The binder covers a patch of a bacterial VOC family protein where methionine-rich strands lie beside a short, acidic stretch of helix and loop containing a proline. The binder is a 67-residue helical miniprotein.

Target sequence: MNVETYLFFNGKCEEALTFYQDLLGIEVSMLMKYDESPDQSICPPNCGDKVMHANFKIGDTSLMASDGDCAGEPNFAGFSLSFNVASEEEGIRIMEGLATNGKITMPLAPSFWGGLFGMVTDQYGMSWMVSVLEA

Starting binder: SSAEVLAARRRLLRELDRYDEEEFPEVRRTRRFLEKAEAGGALPTFAGFVALARAFVDRNRGKWKRR

In silico complex, binder last:
Amino acid sequence: MNVETYLFFNGKCEEALTFYQDLLGIEVSMLMKYDESPDQSICPPNCGDKVMHANFKIGDTSLMASDGDCAGEPNFAGFSLSFNVASEEEGIRIMEGLATNGKITMPLAPSFWGGLFGMVTDQYGMSWMVSVLEA
Amino acid sequence: SSAEVLAARRRLLRELDRYDEEEFPEVRRTRRFLEKAEAGGALPTFAGFVALARAFVDRNRGKWKRR
Repeated sequence: MNVETYLFFNGKCEEALTFYQDLLGIEVSMLMKYDESPDQSICPPNCGDKVMHANFKIGDTSLMASDGDCAGEPNFAGFSLSFNVASEEEGIRIMEGLATNGKITMPLAPSFWGGLFGMVTDQYGMSWMVSVLEA
Repeated sequence: SSAEVLAARRRLLRELDRYDEEEFPEVRRTRRFLEKAEAGGALPTFAGFVALARAFVDRNRGKWKRR
């Protein structure tokens, strides 16, 4: 039995995945748009060039994403995506990159459990936790 | 099983080869969809995409001209 994360970006999925690819080097293995579907009658209103389904990886972790019904704004309340980086330099770069049109909610700083820890909400409302492991 | 889904995909692709993609662009769209769907990786998603294509082909092939 496996659990996989599915993220809804409400019209911003392709833009968001491009942003994460440029900043984090995520790997998008497949991205299927609604207008690529054989049956166009299943396409929600105003969703033609939007993402029906995407698979991507952050490091070794697989995730799924789409634009859903393309309505409203993304809502990522109640969870965060947490990952580790190998250096303080990389941690600073990622924190600053994710903060582009977003908000650092906890600056990267020493944590009581060791290493550095920070939190940032990106421009799509995704909450991230960035940890820098001690060498 | 993934072998069954792959076989279903191959049968659909062979079936689509019989029809005129120039006059019926949805034939080409369905072919491209099926070619892309395997890259999706996860078995439930891949199986779902193949089933969607099968249902569409079954519903529409009577309208298509052979090539």

The binder's second and third helices face target M30, M32, M52 and H53 on the strands, and the neighboring run from E36 to Q40. All structures and binding effects here are computed, not measured, and may be mistaken. Each mutant is compared with its parent, the best design up to that point, and mutations always refer to the binder.

## Mutant 1: K36N/F56L

Binder K36 forms a salt bridge with target E36, hydrogen-bonds to the L31 backbone and lies against M32, while binder F56 rests on target P38 and D39. The mutant ranks far worse, and the model cannot place it reliably. Asparagine lacks lysine's charge and reach, and leucine lacks a ring, so either could be responsible.

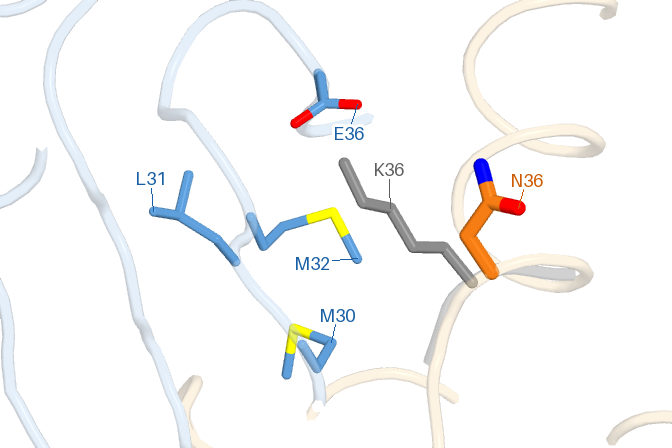
K36N overlaid on the parent's pose near target L31, M32 and E36, with the old side chain gray, the new one orange and target residues blue. The close-ups each come from a single predicted structure, whose polar contacts are dashed; the text follows the consensus of the predictions, so the two can differ.

## Mutant 2: F56L

Here the third-helix phenylalanine over target P38 and D39 is changed alone. Binding is predicted to weaken sharply, with no dependable docking. This mutation is therefore enough to upset the modelled complex. Aromatic faces stack well against proline, and a branched leucine is probably a poor substitute.

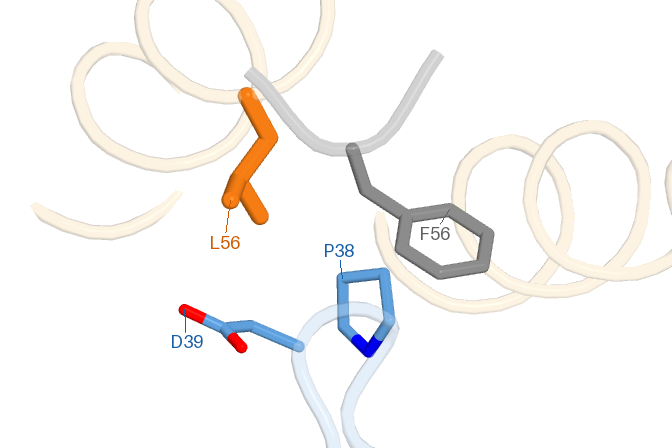
F56L beside target P38 and D39.

## Mutant 3: F33L/K36R

Binder F33, on the second helix, sits among target M32, S37, P38 and M52, and binder K36 pairs with target E36 one turn away. The combination is computed to be strongly unfavorable, and its placement is uncertain. Leucine may underfill the space between the methionines and the proline, though the bulkier arginine could also contribute.

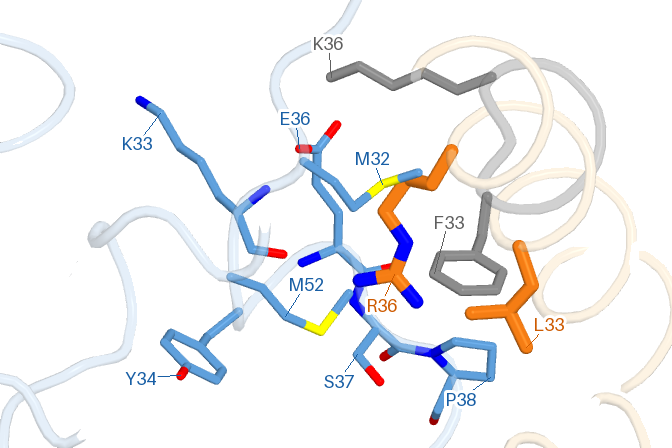
F33L/K36R overlaid on the parent's pose near target M32, E36, S37, P38 and M52.

## Mutant 4: T45E

Binder T45, early in the third helix, lies against target H53. The mutant scores above the parent and replaces it. Glutamate keeps the H53 contact, while a hydrogen bond from the binder's G40 backbone to target N55 disappears. The contacts do not explain the gain, although an acid near a helix's N-terminus often stabilizes it.

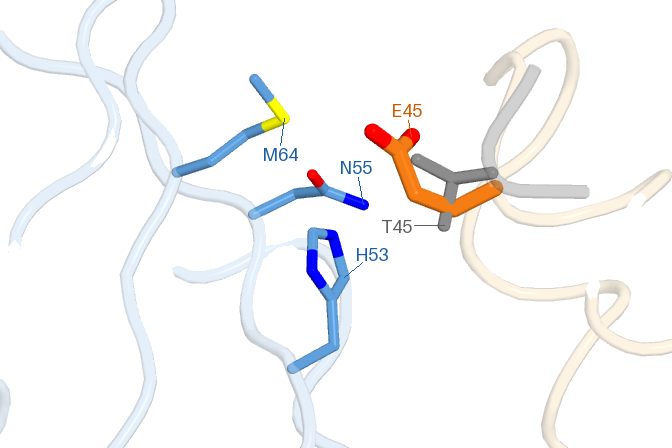
T45E with target H53, N55 and M64.

## Mutant 5: A53F/F56K

Binder A53 only grazes target P38, which binder F56 covers along with D39. This mutant falls far below the parent and finds no settled position on the target. Neither a new ring nearby nor a positive charge near D39 appears to make up for losing F56, though the added bulk at 53 may do harm of its own.

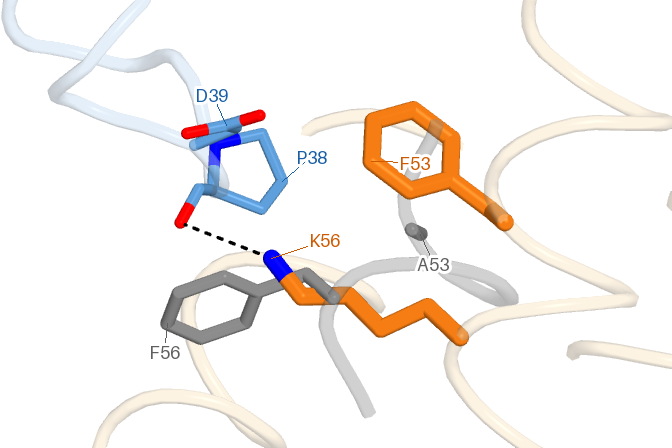
A53F/F56K next to target P38 and D39.

## Mutant 6: S1G

Binder S1, at the N-terminus, has no persistent contact with the target. The ranking is essentially unchanged, and the parent stays. Glycine makes no lasting contact either, as expected for a chain end away from the interface.

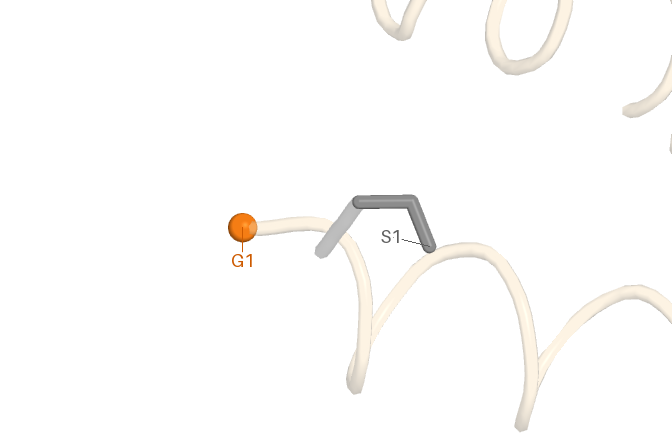
S1G, with the old binder overlaid on the new pose and no target residue near enough to draw.

## Mutant 7: F56Y/R59L

Binder F56 covers target P38 and D39, and binder R59, a turn further on, forms a salt bridge with D39. Together the mutations are predicted to weaken binding. Tyrosine preserves the ring's contacts, but leucine no longer engages the target. The missing charge pair is the likelier cause, although a cost from the hydroxyl cannot be excluded.

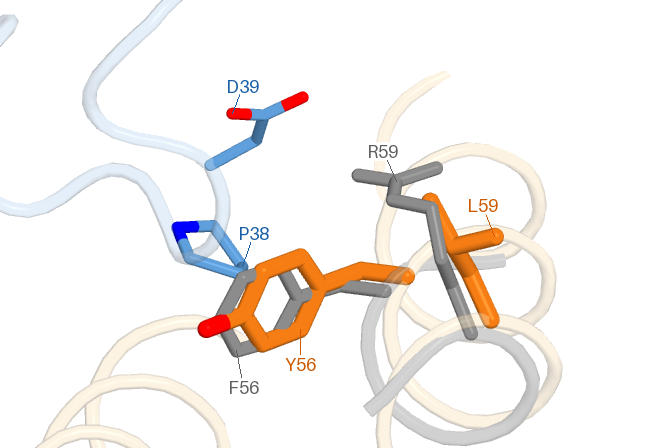
F56Y/R59L facing target P38 and D39.

## Mutant 8: K36I/E45I

Binder K36 engages the target's L31 backbone, M32 and E36, while binder E45 touches H53. The mutant ranks worse. I36 lies against target M30, M32 and E36 but forms neither the salt bridge nor the hydrogen bond, and I45 still meets H53. Nonpolar contact seems a poor exchange for lysine's polar bonds, but undoing the favorable glutamate may also count.

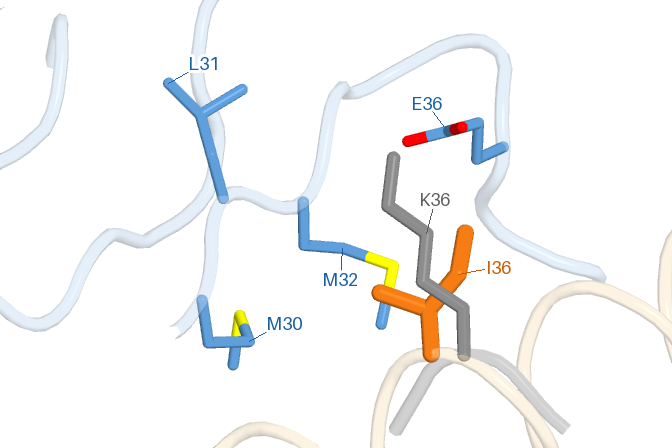
K36I among target M30, L31, M32 and E36.

## Mutant 9: R61P

Binder R61 lies late in the third helix, with no regular contact with the target. The change is computed to be unfavorable, and the bound arrangement becomes uncertain. Proline cannot donate a helical backbone hydrogen bond, so it may distort the helix that presents F56 and R59.

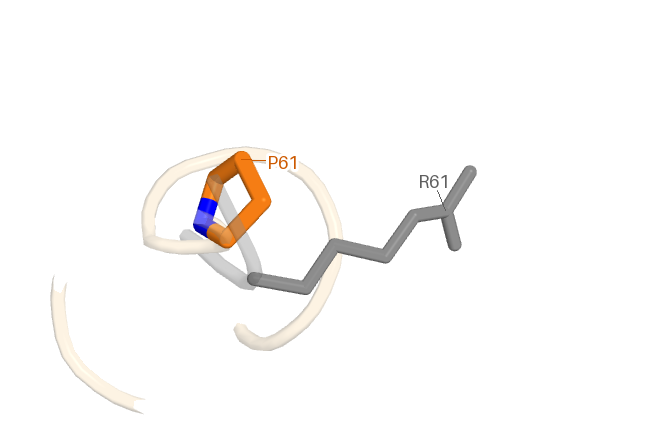
R61P, with no target residue close enough to show.

## Mutant 10: R59H

The arginine that pairs with target D39 is now changed alone. The mutant scores below the parent. Histidine, shorter and mostly neutral, keeps no hold on the target. Leucine loses the same salt bridge in mutant 7, which suggests that this position needs a long, positive side chain.

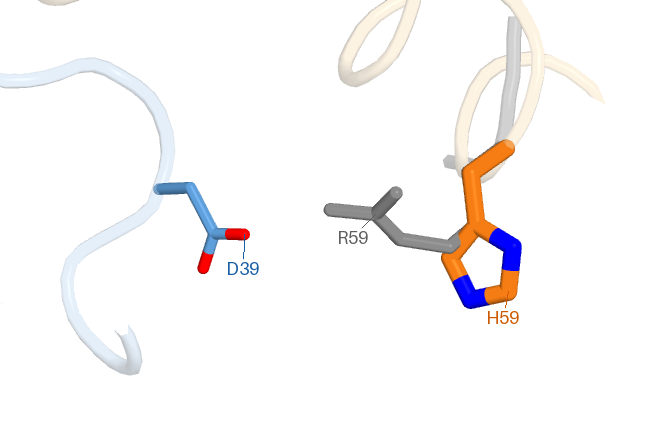
R59H opposite target D39.

## Mutant 11: R29Y/L43Q/F56Y

Binder R29 lies along target E36, S37 and Q40 and hydrogen-bonds to the backbone of S37 and P38. Binder L43, in a loop, just brushes target N55, and F56 sits on P38 and D39. The mutant ranks much worse, with no trustworthy pose. Since Y56 keeps its contacts in mutant 7, suspicion falls on losing the arginine's hydrogen bonds, but this combination cannot separate the causes.

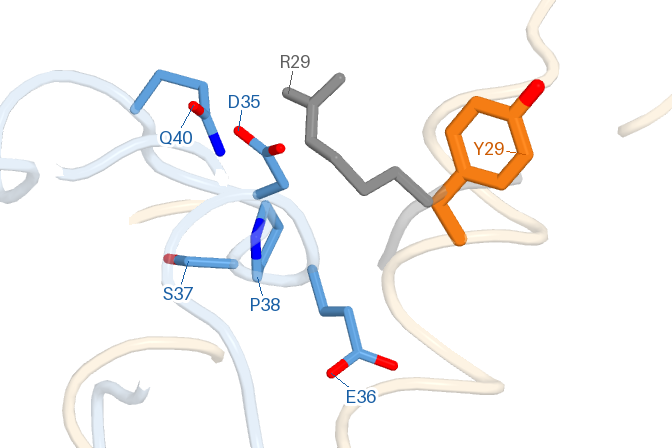
R29Y beside the target stretch D35, E36, S37, P38 and Q40.

## Mutant 12: R18E/A37L/F46Y

Binder R18, on the first helix, and F46, on the third, make no sustained target contact, while binder A37 just reaches target M32. The set is predicted to strengthen binding and becomes the parent.

L37 now presses on target M32, and Y46 lies against M30 and hydrogen-bonds to N55. E18 stays off the interface. Meanwhile, binder E45 leaves target H53, and binder F49 loses M30 and M32. Fresh coverage of the methionines and the new hydrogen bond plausibly outweigh those losses, though no single mutation can be credited.

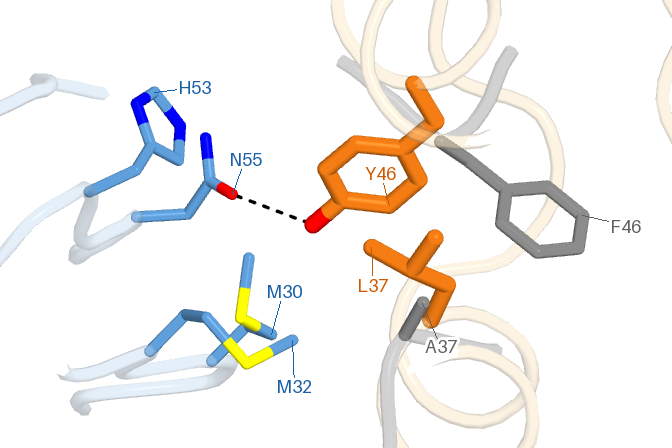
A37L/F46Y over target M30, M32, H53 and N55.

## Mutant 13: L52F

Binder L52, on the third helix, touches target P38. The mutation is computed to be unfavorable. Phenylalanine reaches both P38 and D39, and binder E45 gains a hydrogen bond to target H53. However, binder F33 loses target S37 and M52, and binder L37 loses M32. The larger ring seems to improve its own contact by shifting the second helix off the target.

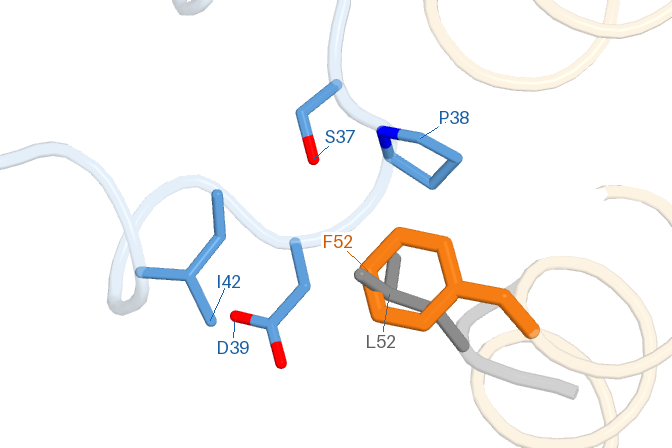
L52F near target S37, P38, D39 and I42.

## Mutant 14: G40A/L52S

Binder G40, on the second helix, has no stable target contact in this parent, and binder L52 rests on target P38. The mutant ranks better, and both mutations are carried forward. A40 sets its methyl group against target M30, while S52 gives up the proline contact. Alanine also suits a helix better than glycine. Either mutation could supply the gain, but contact from position 52 looks dispensable.

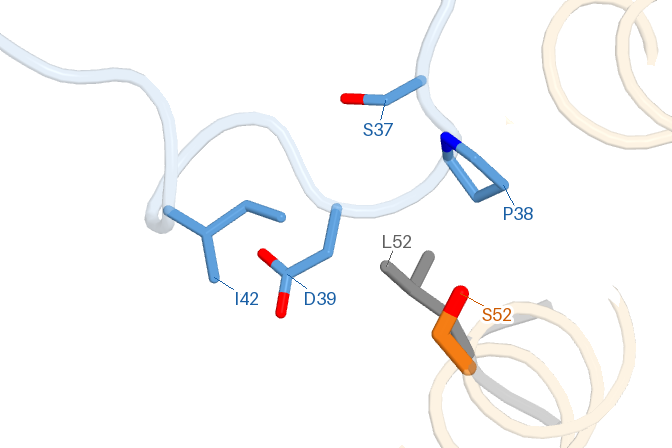
L52S near target S37, P38, D39 and I42.

## Mutant 15: F49L

Binder F49 lies against target M52 and H53 on the strands. With leucine here, predicted binding weakens. L49 only skims target M30 and M52, and binder F33 also loses M52, although binder K36 sits more closely against target E36. The ring probably fills this space and helps keep F33 seated.

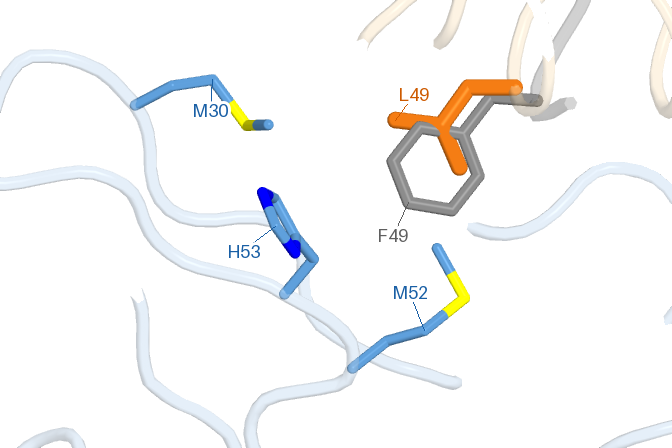
F49L with target M30, M52 and H53.

## Mutant 16: F33Y/K36R

Binder F33 contacts target M32, S37, P38 and M52, and binder K36 engages the L31 backbone, M32 and E36. The pair scores far below the parent. R36 reproduces the lysine's interactions, and Y33 keeps all but M52, a small change for so large a drop. A hydroxyl may fit poorly among the methionines. However, K36R is also present in mutant 3, and neither position is changed alone, so the cause remains open.

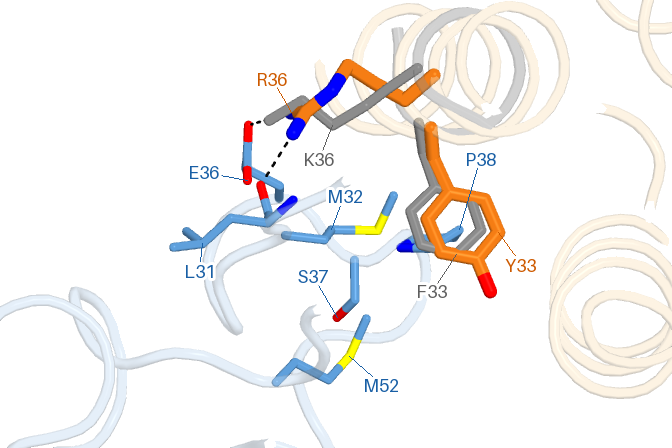
F33Y/K36R among target L31, M32, E36, S37, P38 and M52.

## Mutant 17: R29N

Binder R29 runs along target E36, S37 and Q40, donating hydrogen bonds to the S37 and P38 backbone. Replacing it is computed to be highly unfavorable, and no reliable complex emerges. Asparagine can donate hydrogen bonds but is probably too short to reach these carbonyls. Like the tyrosine of mutant 11, it also lacks a positive charge to complement this acidic stretch.

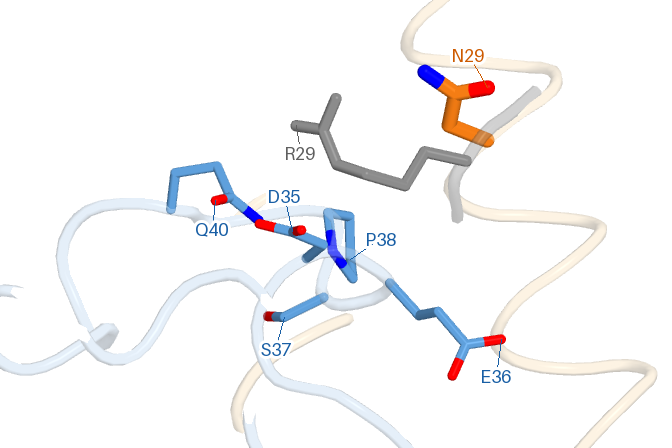
R29N alongside target D35, E36, S37, P38 and Q40.

## Mutant 18: R9I

Binder R9, on the first helix, makes no consistent contact with the target. The mutant scores above the parent and is kept. Isoleucine stays off the interface too, so contacts offer no explanation, and an effect on the binder's own fold is only a possibility.

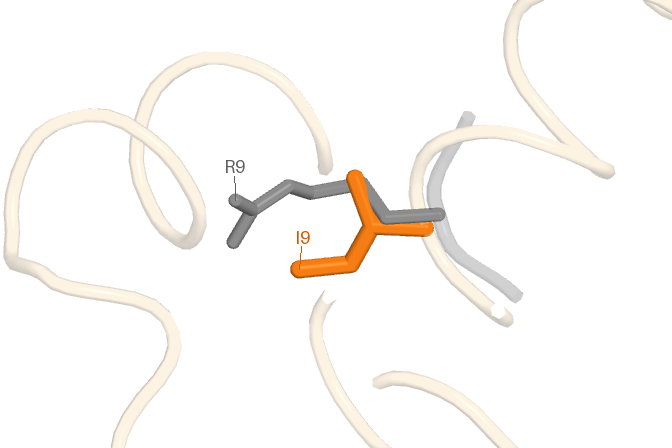
R9I, with no target residue within drawing range.

## What the target wants

The best design is mutant 18, which carries R9I/R18E/A37L/G40A/T45E/F46Y/L52S. It ranks far better than the starting binder, and its interface is modelled with confidence.

Final binder: SSAEVLAAIRRLLRELDEYDEEEFPEVRRTRRFLEKLEAAGALPEYAGFVASARAFVDRNRGKWKRR

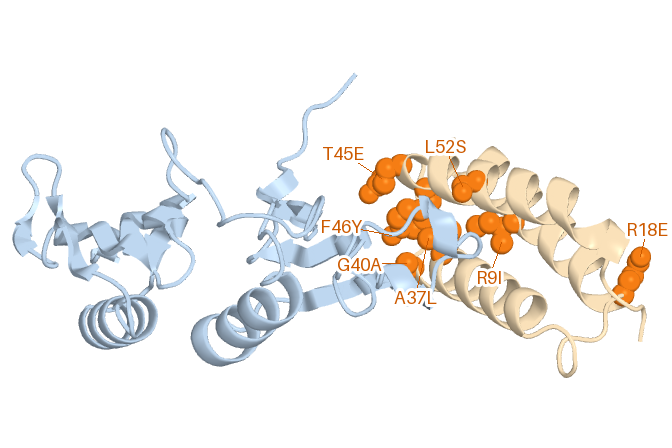
The final complex, with the target pale blue, the binder pale orange and side chains that differ from the start shown as orange spheres.

The predictions favor an aromatic center flanked by long, positive side chains. Binder F56 covers target P38 and D39, F49 meets M52 and H53, and F33 bridges the methionines and the proline, with T30 also against P38. Binder R29 bonds to the target's S37 and P38 backbone, K36 to E36 and the L31 backbone, and R59 to D39. Single mutations support the residues at 29, 49, 56 and 59, whereas the case for F33 and K36 rests on combinations.

Along the strands, the predictions favor nonpolar coverage of target M32 and M30 by binder L37, A40 and Y46, with the tyrosine also bonding to N55, though these all arrive alongside other mutations. Glutamate is favored over threonine at 45. In the final model it bonds to target N55 and touches M64, but sits close to the like-charged E4, a possible liability.

The computed results argue against trading the central rings for leucine, shortening or neutralizing the basic residues, enlarging position 52 and placing proline in the third helix.